Engineer: The target is a cupin domain-containing protein from Actinomycetota, possibly one domain of it: MSKYTILNLGDVENVAPKFQMPEGMDVRFPRRDLGCTLGGVGVEKLPPGVRQPFGHTHSRQEEIYVIAEGSGRIKLDDEVHELRPWDILRIGPGVMRNLEAGSDGITVIAFGAPLGEENDGEIVPGWWTD

The starting binder is a nanobody: QVQLQESGGGLVQPGGSLRLSCAASGRLSPIYVNSWFRQAPGKEREFVATAIFFLGKIFYADSVQGRFTVSRDNAKNTVYLQMNSLKPEDTAVYYCAIRAIYSDDYYSEYWGQGTQVTVSS

Predicted starting complex, target first:
């Protein structure tokens, strides 16, 4: 087993087309490419004005979001918060979350531990409505 | 761990129908894509259909469009391929595949072992 792995995100598959996500979304899951065993990381890029088509929650996993580029909004349970570059969020288990890009798009790095499993939460299509 | 088991294959005359089932054991994310593939002896695996149920989008290969229908029963954790107006060229082993997103950092792909469909007089 390798003690470390170094990758460039550009070499990790964009899986958004496989799930028919909204046009222009870029979703990459380097967790497997890195060989992560305790926690994971994903990187999601939303083009201007695009809202993730579902909200979701985890029953066990704690997540940290880092806003790497752009701006947007996030709905956390009943509250909507503005996001700007280098905002850092901790999202505990049980919190429903749903992201929307602002006029310049948004890039989010999401870390999570323990590793996500098949039974770790709920996903609600169309959860965030205005 | 999710495992997929296909069933419902068999021998049928041209023009007949079969319904294939793909049952998932274990807990499957509600954000998944079901795809069906088939492989005849000596040929490469061929795309048949893909369903993105959570978006209401379903796509079929041209060769099966209008004859095959994908559906699901969430209570049974099962997806189906209804095959109507079967032709000898539909003869193949049919495979169910599911890709499921579980978190912001993780997805999995699962494959069944396949079920034989034979269309002959």
């Amino acid at each position: 087993m390798s003690k470390y792995t170094i990758l460039n995100l550009g070499d990790v598959e964009n899986v958004a087309p496989k799930f028919q996500m909204p046009e222009g979304m870029d979703v990459r899951f380097p967790r497997r490419d890195l060989g992560c065993t305790l926690g994971g990381v994903g990187v999601e890029k939303l083009p201007p004005g695009v809202r993730q088509p579902f909200g979701h929650t985890h029953s066990r996993q704690e997540e940290i979001y880092v806003i790497a580029e752009g701006s947007g909004r996030i709905k956390l349970d009943d509250e909507v918060h503005e996001l700007r570059p280098w905002d850092i969020l901790r999202i505990g288990p049980g919190v429903m979350r749903n992201l929307e890009a602002g006029s310049d798009g948004i890039t989010v790095i999401a870390f999570g531990a323990p590793l996500g499993e098949e039974n770790d939460g709920e996903i609600v299509p169309g959860w965030w409505t205005d | 761990q999710v495992q997929l088991q296909e069933s419902g294959g068999g021998l049928v005359q041209p023009g007949g129908s079969l319904r294939l089932s793909c049952a998932a054991s274990g807990r499957l994310s509600p954000i998944y894509v079901n795809s069906w593939f088939r492989q005849a002896p000596g040929k490469e695996r061929e795309f048949v259909a893909t369903a993105i149920f959570f978006l209401g989008k379903i796509f079929y290969a041209d060769s099966v469009q209008g004859r095959f229908t994908v559906s699901r029963d969430n209570a049974k954790n099962t997806v189906y391929l209804q095959m109507n107006s079967l032709k000898p060229e539909d003869t193949a082993v049919y495979y169910c595949a599911i890709r499921a997103i579980y978190s912001d950092d993780y997805y999995s792909e699962y494959w069944g072992q396949g079920t034989q469909v034979t269309v002959s007089s």

Where does it sit?

Analyst: Its CDR3 reaches target strands bearing Val41, Glu63 and Tyr65, while neighboring binder residues cover Phe19, Arg31 and Ile123 of the target. Numbering is sequential along each chain, not an antibody scheme. All structures and binding effects here are computed, not measured.

Engineer: The first trial combines D104Y and D105W. Binder Asp104 hydrogen-bonds to target His56 and Tyr65, and Asp105 forms a salt bridge with target Arg31. What happens?

Analyst: The pair ranks lower than the start, with no reliable placement on the target. Two large aromatics replacing adjacent aspartates may be too much to fit, but their effects cannot be separated.

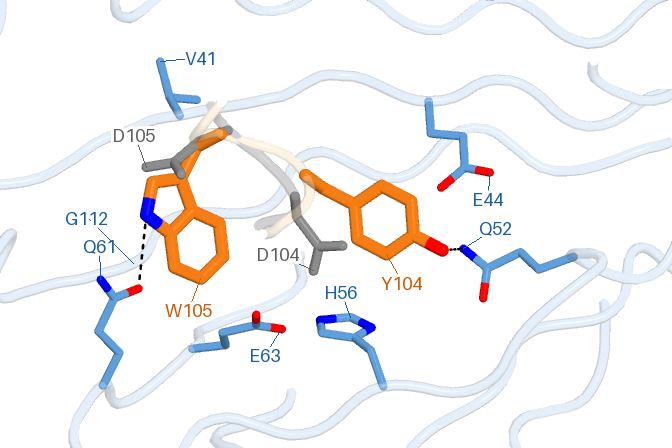
D104Y and D105W near target Val41, His56 and Glu63, with old side chains gray, new ones orange and target residues blue. Each close-up shows one of several predicted models, with close polar atoms joined by dashes; the description keeps to bonds found in a majority of the models.

Engineer: What about R27Y with Y102L? Arg27 rests against target Asn119, and Tyr102 against target Glu118.

Analyst: Predicted affinity decreases, and the binding geometry is uncertain. Losing a positive charge and a hydroxyl beside this polar target loop might be the cost.

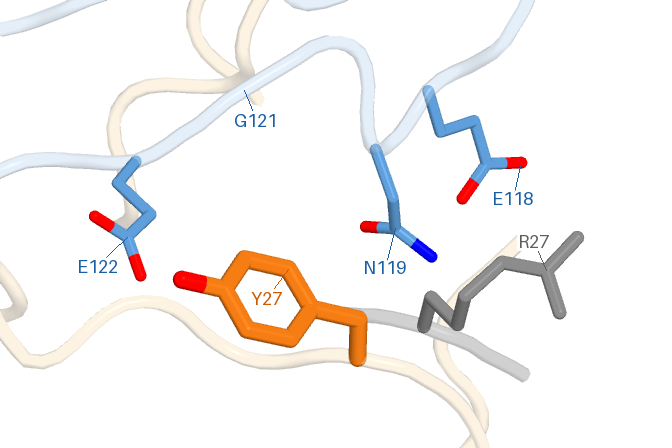
R27Y beside target Glu118, Asn119 and Glu122.

Engineer: Next come I31Y and S108Y. Ile31 contacts target Phe54 and Ile123, while Ser108 grazes target Arg32.

Analyst: This design underperforms in silico. Both substitutions add bulk, but without a dependable pose, crowding is only a guess.

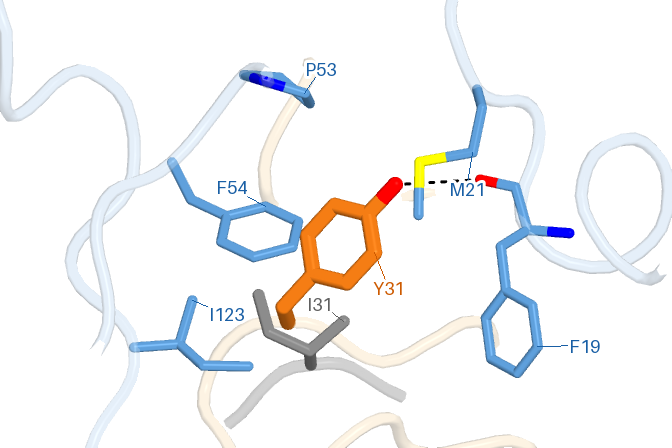
I31Y among target Phe19, Phe54 and Ile123.

Engineer: And F59L with D105W? Phe59 lies against target Gln20. Asp105 has its salt bridge and a hydrogen bond to the backbone of target Val41.

Analyst: Predicted affinity is far higher, and this becomes the working design. Leu59 only brushes Gln20. Trp105 lies along target Gly39 to Val41 and Phe111 to Leu115, and hydrogen-bonds to Gln61. Glycines leave room for a flat ring against the backbone, so burying the indole plausibly outweighs the lost salt bridge. Unlike the first trial, this one keeps Asp104.

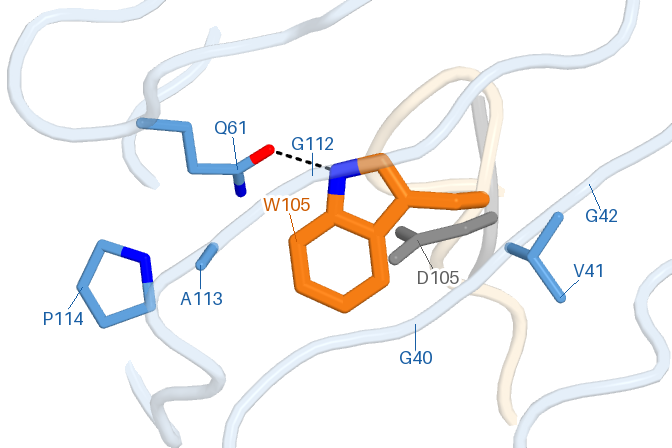
D105W against target Gly40, Gln61, Gly112 and Pro114.

Engineer: From there, take S29W and I101F. Ser29 skims target Asn119, and Ile101 contacts target Phe19 and Phe29.

Analyst: The result ranks far lower. Trp29 reaches target Gly121 to Ile123 and Phe101 adds Met21, but binder Ser103 loses its hydrogen bond to target Gln61. The extra bulk may unseat CDR3 even as it adds contacts.

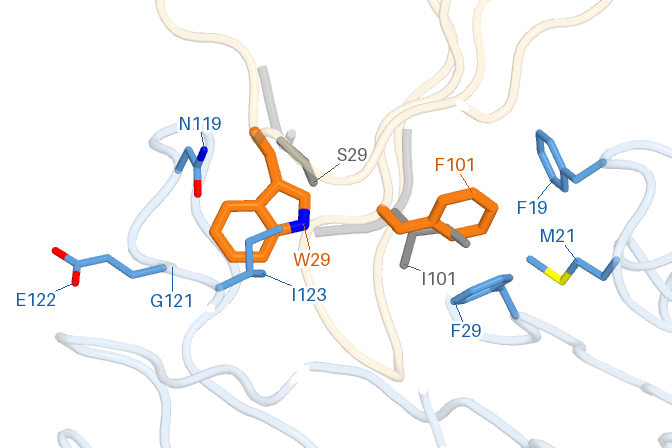
S29W and I101F with target Phe19, Met21, Phe29 and Ile123.

Engineer: How do I31R and L59F fare? Ile31 now touches target Phe19, Phe54 and Ile123, and Leu59 hardly reaches Gln20.

Analyst: Predicted affinity is about the same, so the working design stays. Arg31 in the binder keeps the Phe54 and Ile123 contacts, perhaps through its aliphatic stem, but loses Phe19. Phe59 settles against Gln20 again. Small effects could be cancelling.

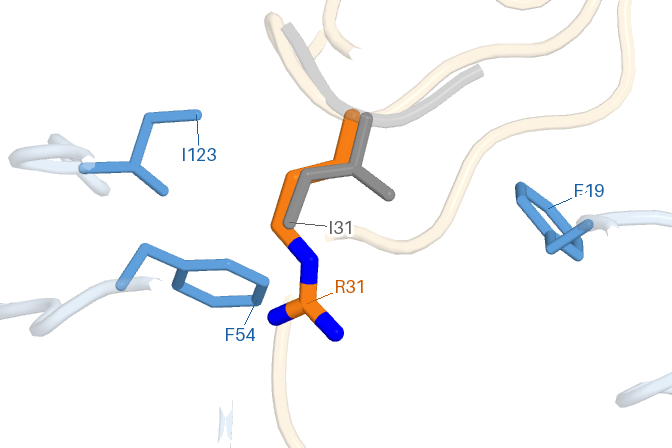
I31R near target Phe19, Phe54 and Ile123.

Engineer: Consider Y106L and Y107H. Tyr106 contacts target Arg31 and Leu115 and hydrogen-bonds to the Gly116 backbone. Tyr107 covers target Val15, Phe19 and Phe29.

Analyst: Predicted affinity decreases sharply. Leu106 trades those contacts for target Glu118, and His107 loses Val15. A smaller, more polar ring probably covers that hydrophobic patch less well, though either substitution could be responsible.

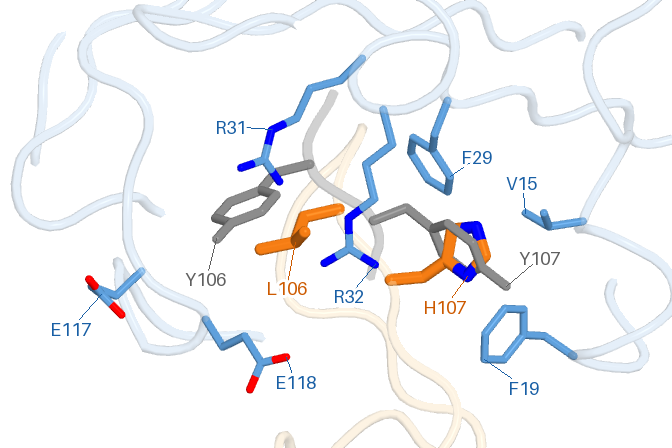
Y106L and Y107H with target Val15, Phe19, Arg31 and Glu118.

Engineer: What of I31M and Y107W, where both original residues touch target Phe19?

Analyst: Together they are computed to be unfavorable. Met31 loses Phe19. Trp107 keeps the tyrosine's partners and adds target Lys18, but binder Trp105 loses target Glu63 and Phe111. The larger ring may shift the loop.

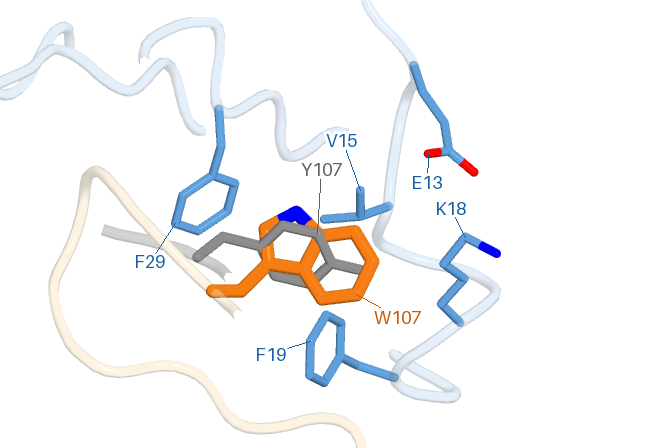
Y107W beside target Val15, Lys18, Phe19 and Phe29.

Engineer: Now F54G and D104N. The binder's Phe54 touches the target's own Phe54. Asp104 hydrogen-bonds to target Tyr65, close to the acidic Glu44 and Glu63.

Analyst: The variant ranks far lower and has no trustworthy pose. Asparagine should ease charge repulsion, but it also changes the hydrogen bonding, while glycine removes an aromatic contact and loosens CDR2. Either could matter.

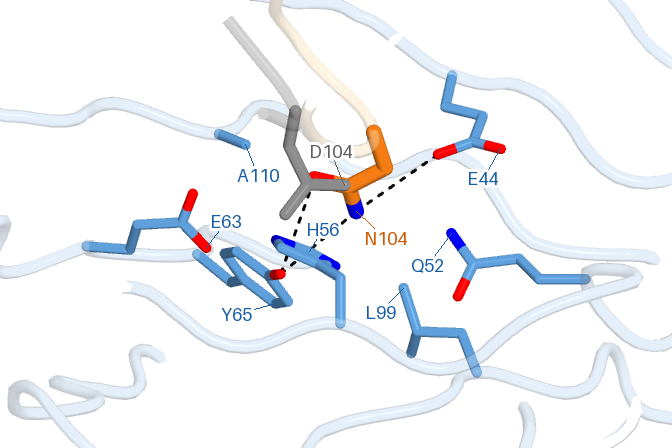
D104N near target Glu44, His56, Glu63 and Tyr65.

Engineer: The next pair is W105F and E109D. Trp105 fills the glycine-lined pocket, and Glu109 sits near the like charge of target Glu13.

Analyst: It underperforms by a wide margin in silico. Phe105 touches target Gly42 and Ala110 but loses Gln61, Pro114 and Leu115, and Asp109 has no persistent partner. Poorer pocket filling may contribute, though the shortened acid is not ruled out.

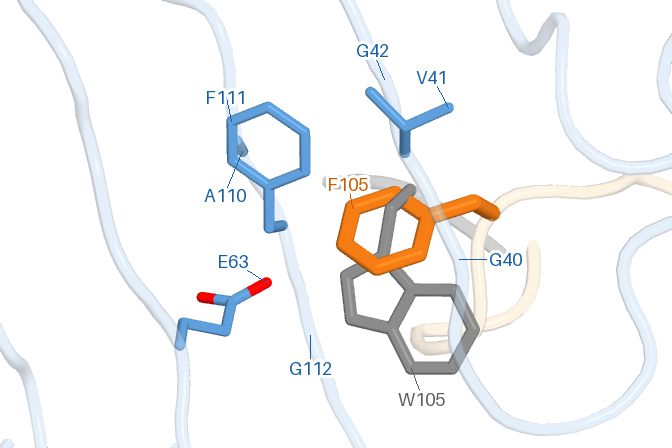
W105F among target Gly40, Gly42, Ala110 and Gly112.

Engineer: And A100R with S103D? Ala100 grazes target Phe19, while Ser103 touches target His58 and hydrogen-bonds to Gln61.

Analyst: Predicted affinity is lower, and the binder shifts. Arg100 makes only glancing contacts, and Asp103 hydrogen-bonds to target Asn119 instead. A second acid beside binder Asp104 may suit this acidic region poorly.

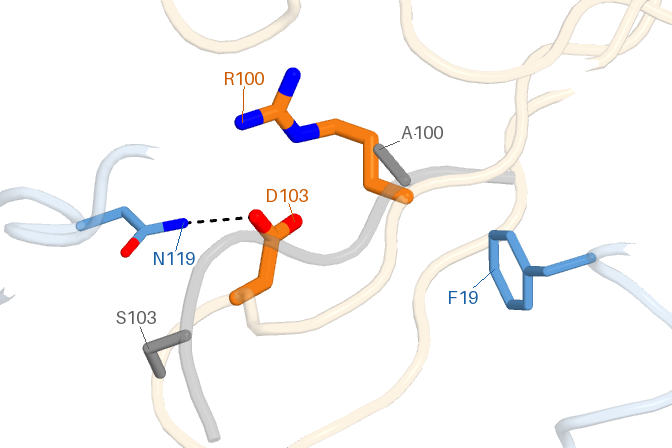
A100R and S103D near target Phe19 and Asn119, with the old binder laid onto the new pose.

Engineer: Take R99K and W105D. Arg99 forms a salt bridge with target Glu13 and lies against Lys18 and Phe19. Trp105 spans the pocket.

Analyst: This is computed to be strongly unfavorable. Lys99 loses the Glu13 bridge. Asp105 regains its bridge to target Arg31 but abandons the Phe111 to Leu115 wall. That supports the value of filling the pocket, although position 99 changes too.

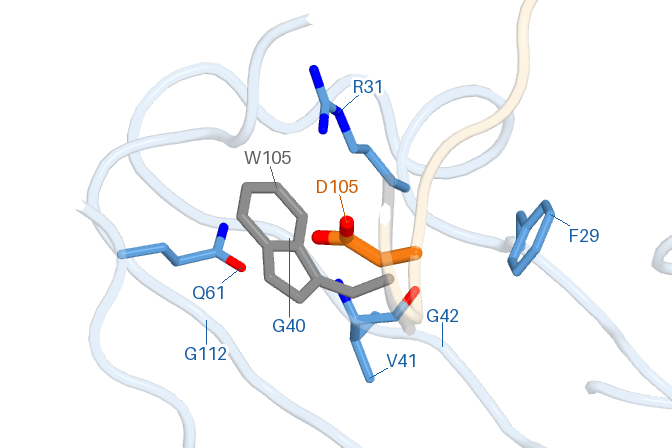
W105D with target Arg31, Val41, Gln61 and Gly112.

Engineer: What about A100P and I101T? Ala100 is at the edge of target Phe19, and Ile101 meets both Phe19 and Phe29.

Analyst: Predicted affinity falls steeply, and the placement is unresolved. Proline could distort CDR3, and threonine offers less hydrophobic surface to those rings.

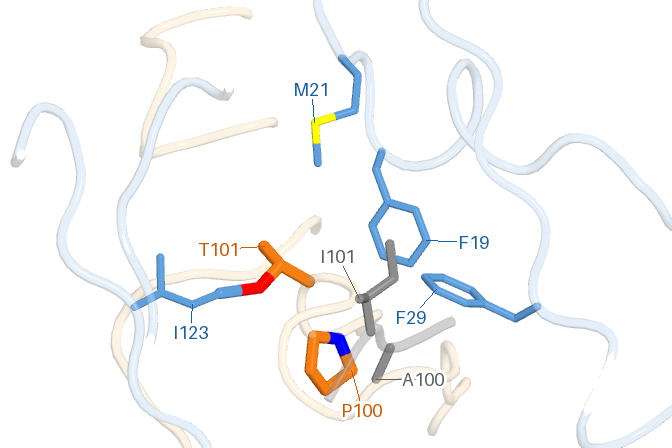
A100P and I101T near target Phe19, Met21 and Phe29.

Engineer: Then I31E and D104Y. Ile31 sits in its hydrophobic patch, and Asp104 contacts target Glu63 and Tyr65.

Analyst: The design ranks far lower, in a shifted pose. Glu31 loses target Phe19 and Phe54. Tyr104 leaves Tyr65 for target Met21, Pro53 and Phe54. Both trials containing D104Y do poorly, suggesting that the ring does not fit the aspartate's place, though neither isolates it.

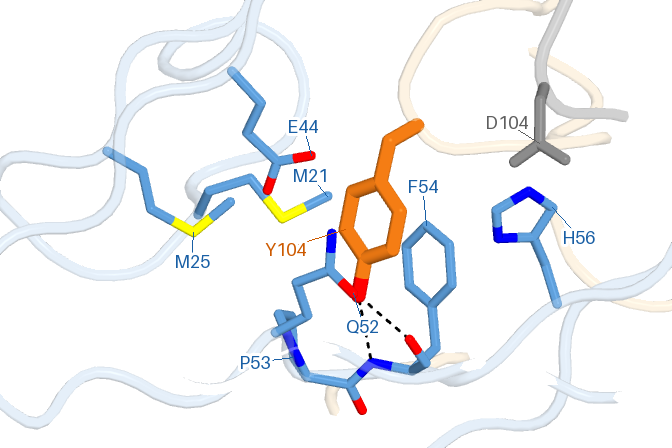
D104Y near target Met21, Glu44, Pro53 and Phe54, with the old binder laid onto the new pose.

Engineer: How about L59F and R99F? Leu59 brushes target Gln20. Arg99 pairs with target Glu13 but also lies near the positive Lys18.

Analyst: The pair outperforms the working design in silico and replaces it. Phe59 rests against Gln20, and Phe99 against Lys18 and Phe19. Removing repulsion while keeping nonpolar contact may be worth more than the salt bridge. L59F brings no net gain alongside I31R, which points to Phe99 without proving it.

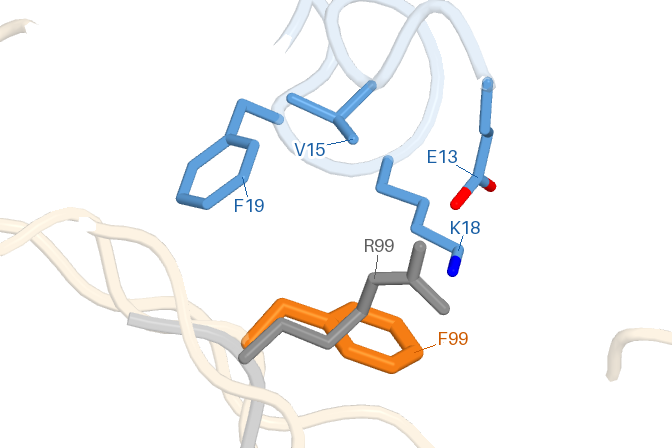
R99F beside target Glu13, Lys18 and Phe19.

Engineer: On that design, P30S and I52V? Pro30 touches target Ile123, and Ile52 touches target Gln20.

Analyst: The ranking is essentially unchanged, so neither is kept. Ser30 still meets Ile123. Val52 loses Gln20, but binder Thr50 picks up that contact, perhaps compensating.

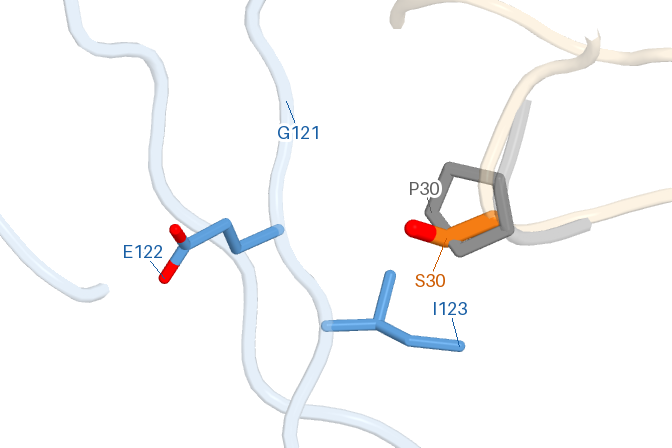
P30S near target Gly121, Glu122 and Ile123.

Engineer: Next, V33A and Y106D. Val33 contacts target Phe19, and Tyr106 contacts target Arg31, Leu115 and Glu118.

Analyst: Predicted affinity holds level, and the working design stands. Ala33 still reaches Phe19, while Asp106 forms a salt bridge with Arg31. Charge pairing may make up for the ring, something leucine cannot offer there.

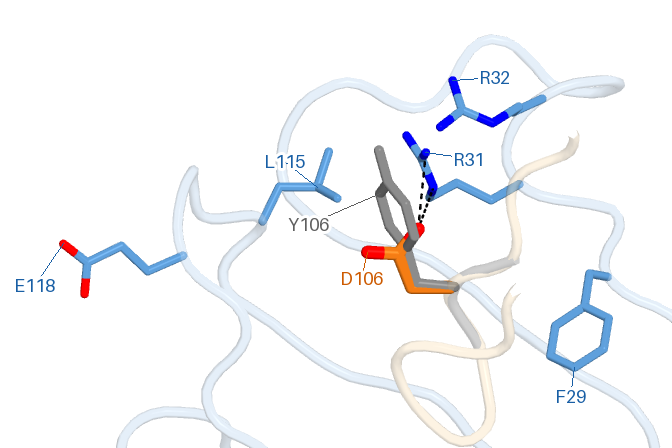
Y106D with target Arg31, Leu115 and Glu118.

Engineer: And F59Y with W105F? Phe59 lies against target Gln20, and Trp105 fills the pocket and hydrogen-bonds to target Gln61.

Analyst: It ranks about equally and is not carried forward. Tyr59 keeps Gln20. Phe105 loses the hydrogen bond but this time retains contact with target Gln61, Glu63 and Leu115. The earlier drop with W105F may therefore reflect E109D or the different background.

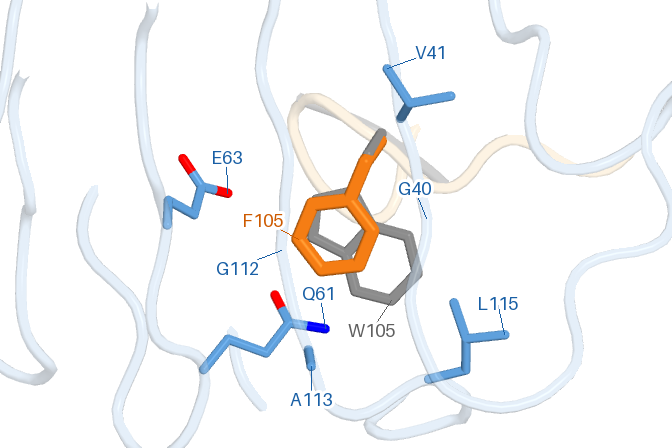
W105F against target Gly40, Gln61, Glu63 and Leu115.

Engineer: Which design is best overall?

Analyst: The one carrying D105W and R99F, with Phe59 restored. It ranks far higher than the start, and its predicted interface is confident: QVQLQESGGGLVQPGGSLRLSCAASGRLSPIYVNSWFRQAPGKEREFVATAIFFLGKIFYADSVQGRFTVSRDNAKNTVYLQMNSLKPEDTAVYYCAIFAIYSDWYYSEYWGQGTQVTVSS

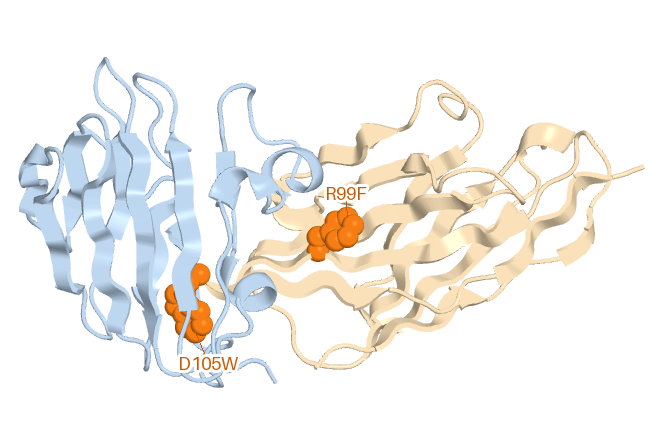
The final complex, with the target pale blue, the binder pale orange and side chains that differ from the start as orange spheres.

Engineer: So what does this target want from a binder?

Analyst: The predictions favor an interface carried by CDR3. Position 105 needs an aromatic ring against target Gly40 and Gly112: tryptophan, or phenylalanine in some contexts. Around target Phe19, they favor Phe99, Ile101 and Tyr107, and they keep the small, polar Ser103 and Asp104 despite the nearby glutamates. Position 106 accepts tyrosine or aspartate facing target Arg31, and positions 30, 33, 52 and 59 appear tolerant of modest changes.

Since every trial pairs substitutions, the warnings are tentative. The predictions argue against tyrosine at 104, aspartate at 103 or 105, acid at 31, proline at 100, and either enlarging or shrinking residues 101 and 107.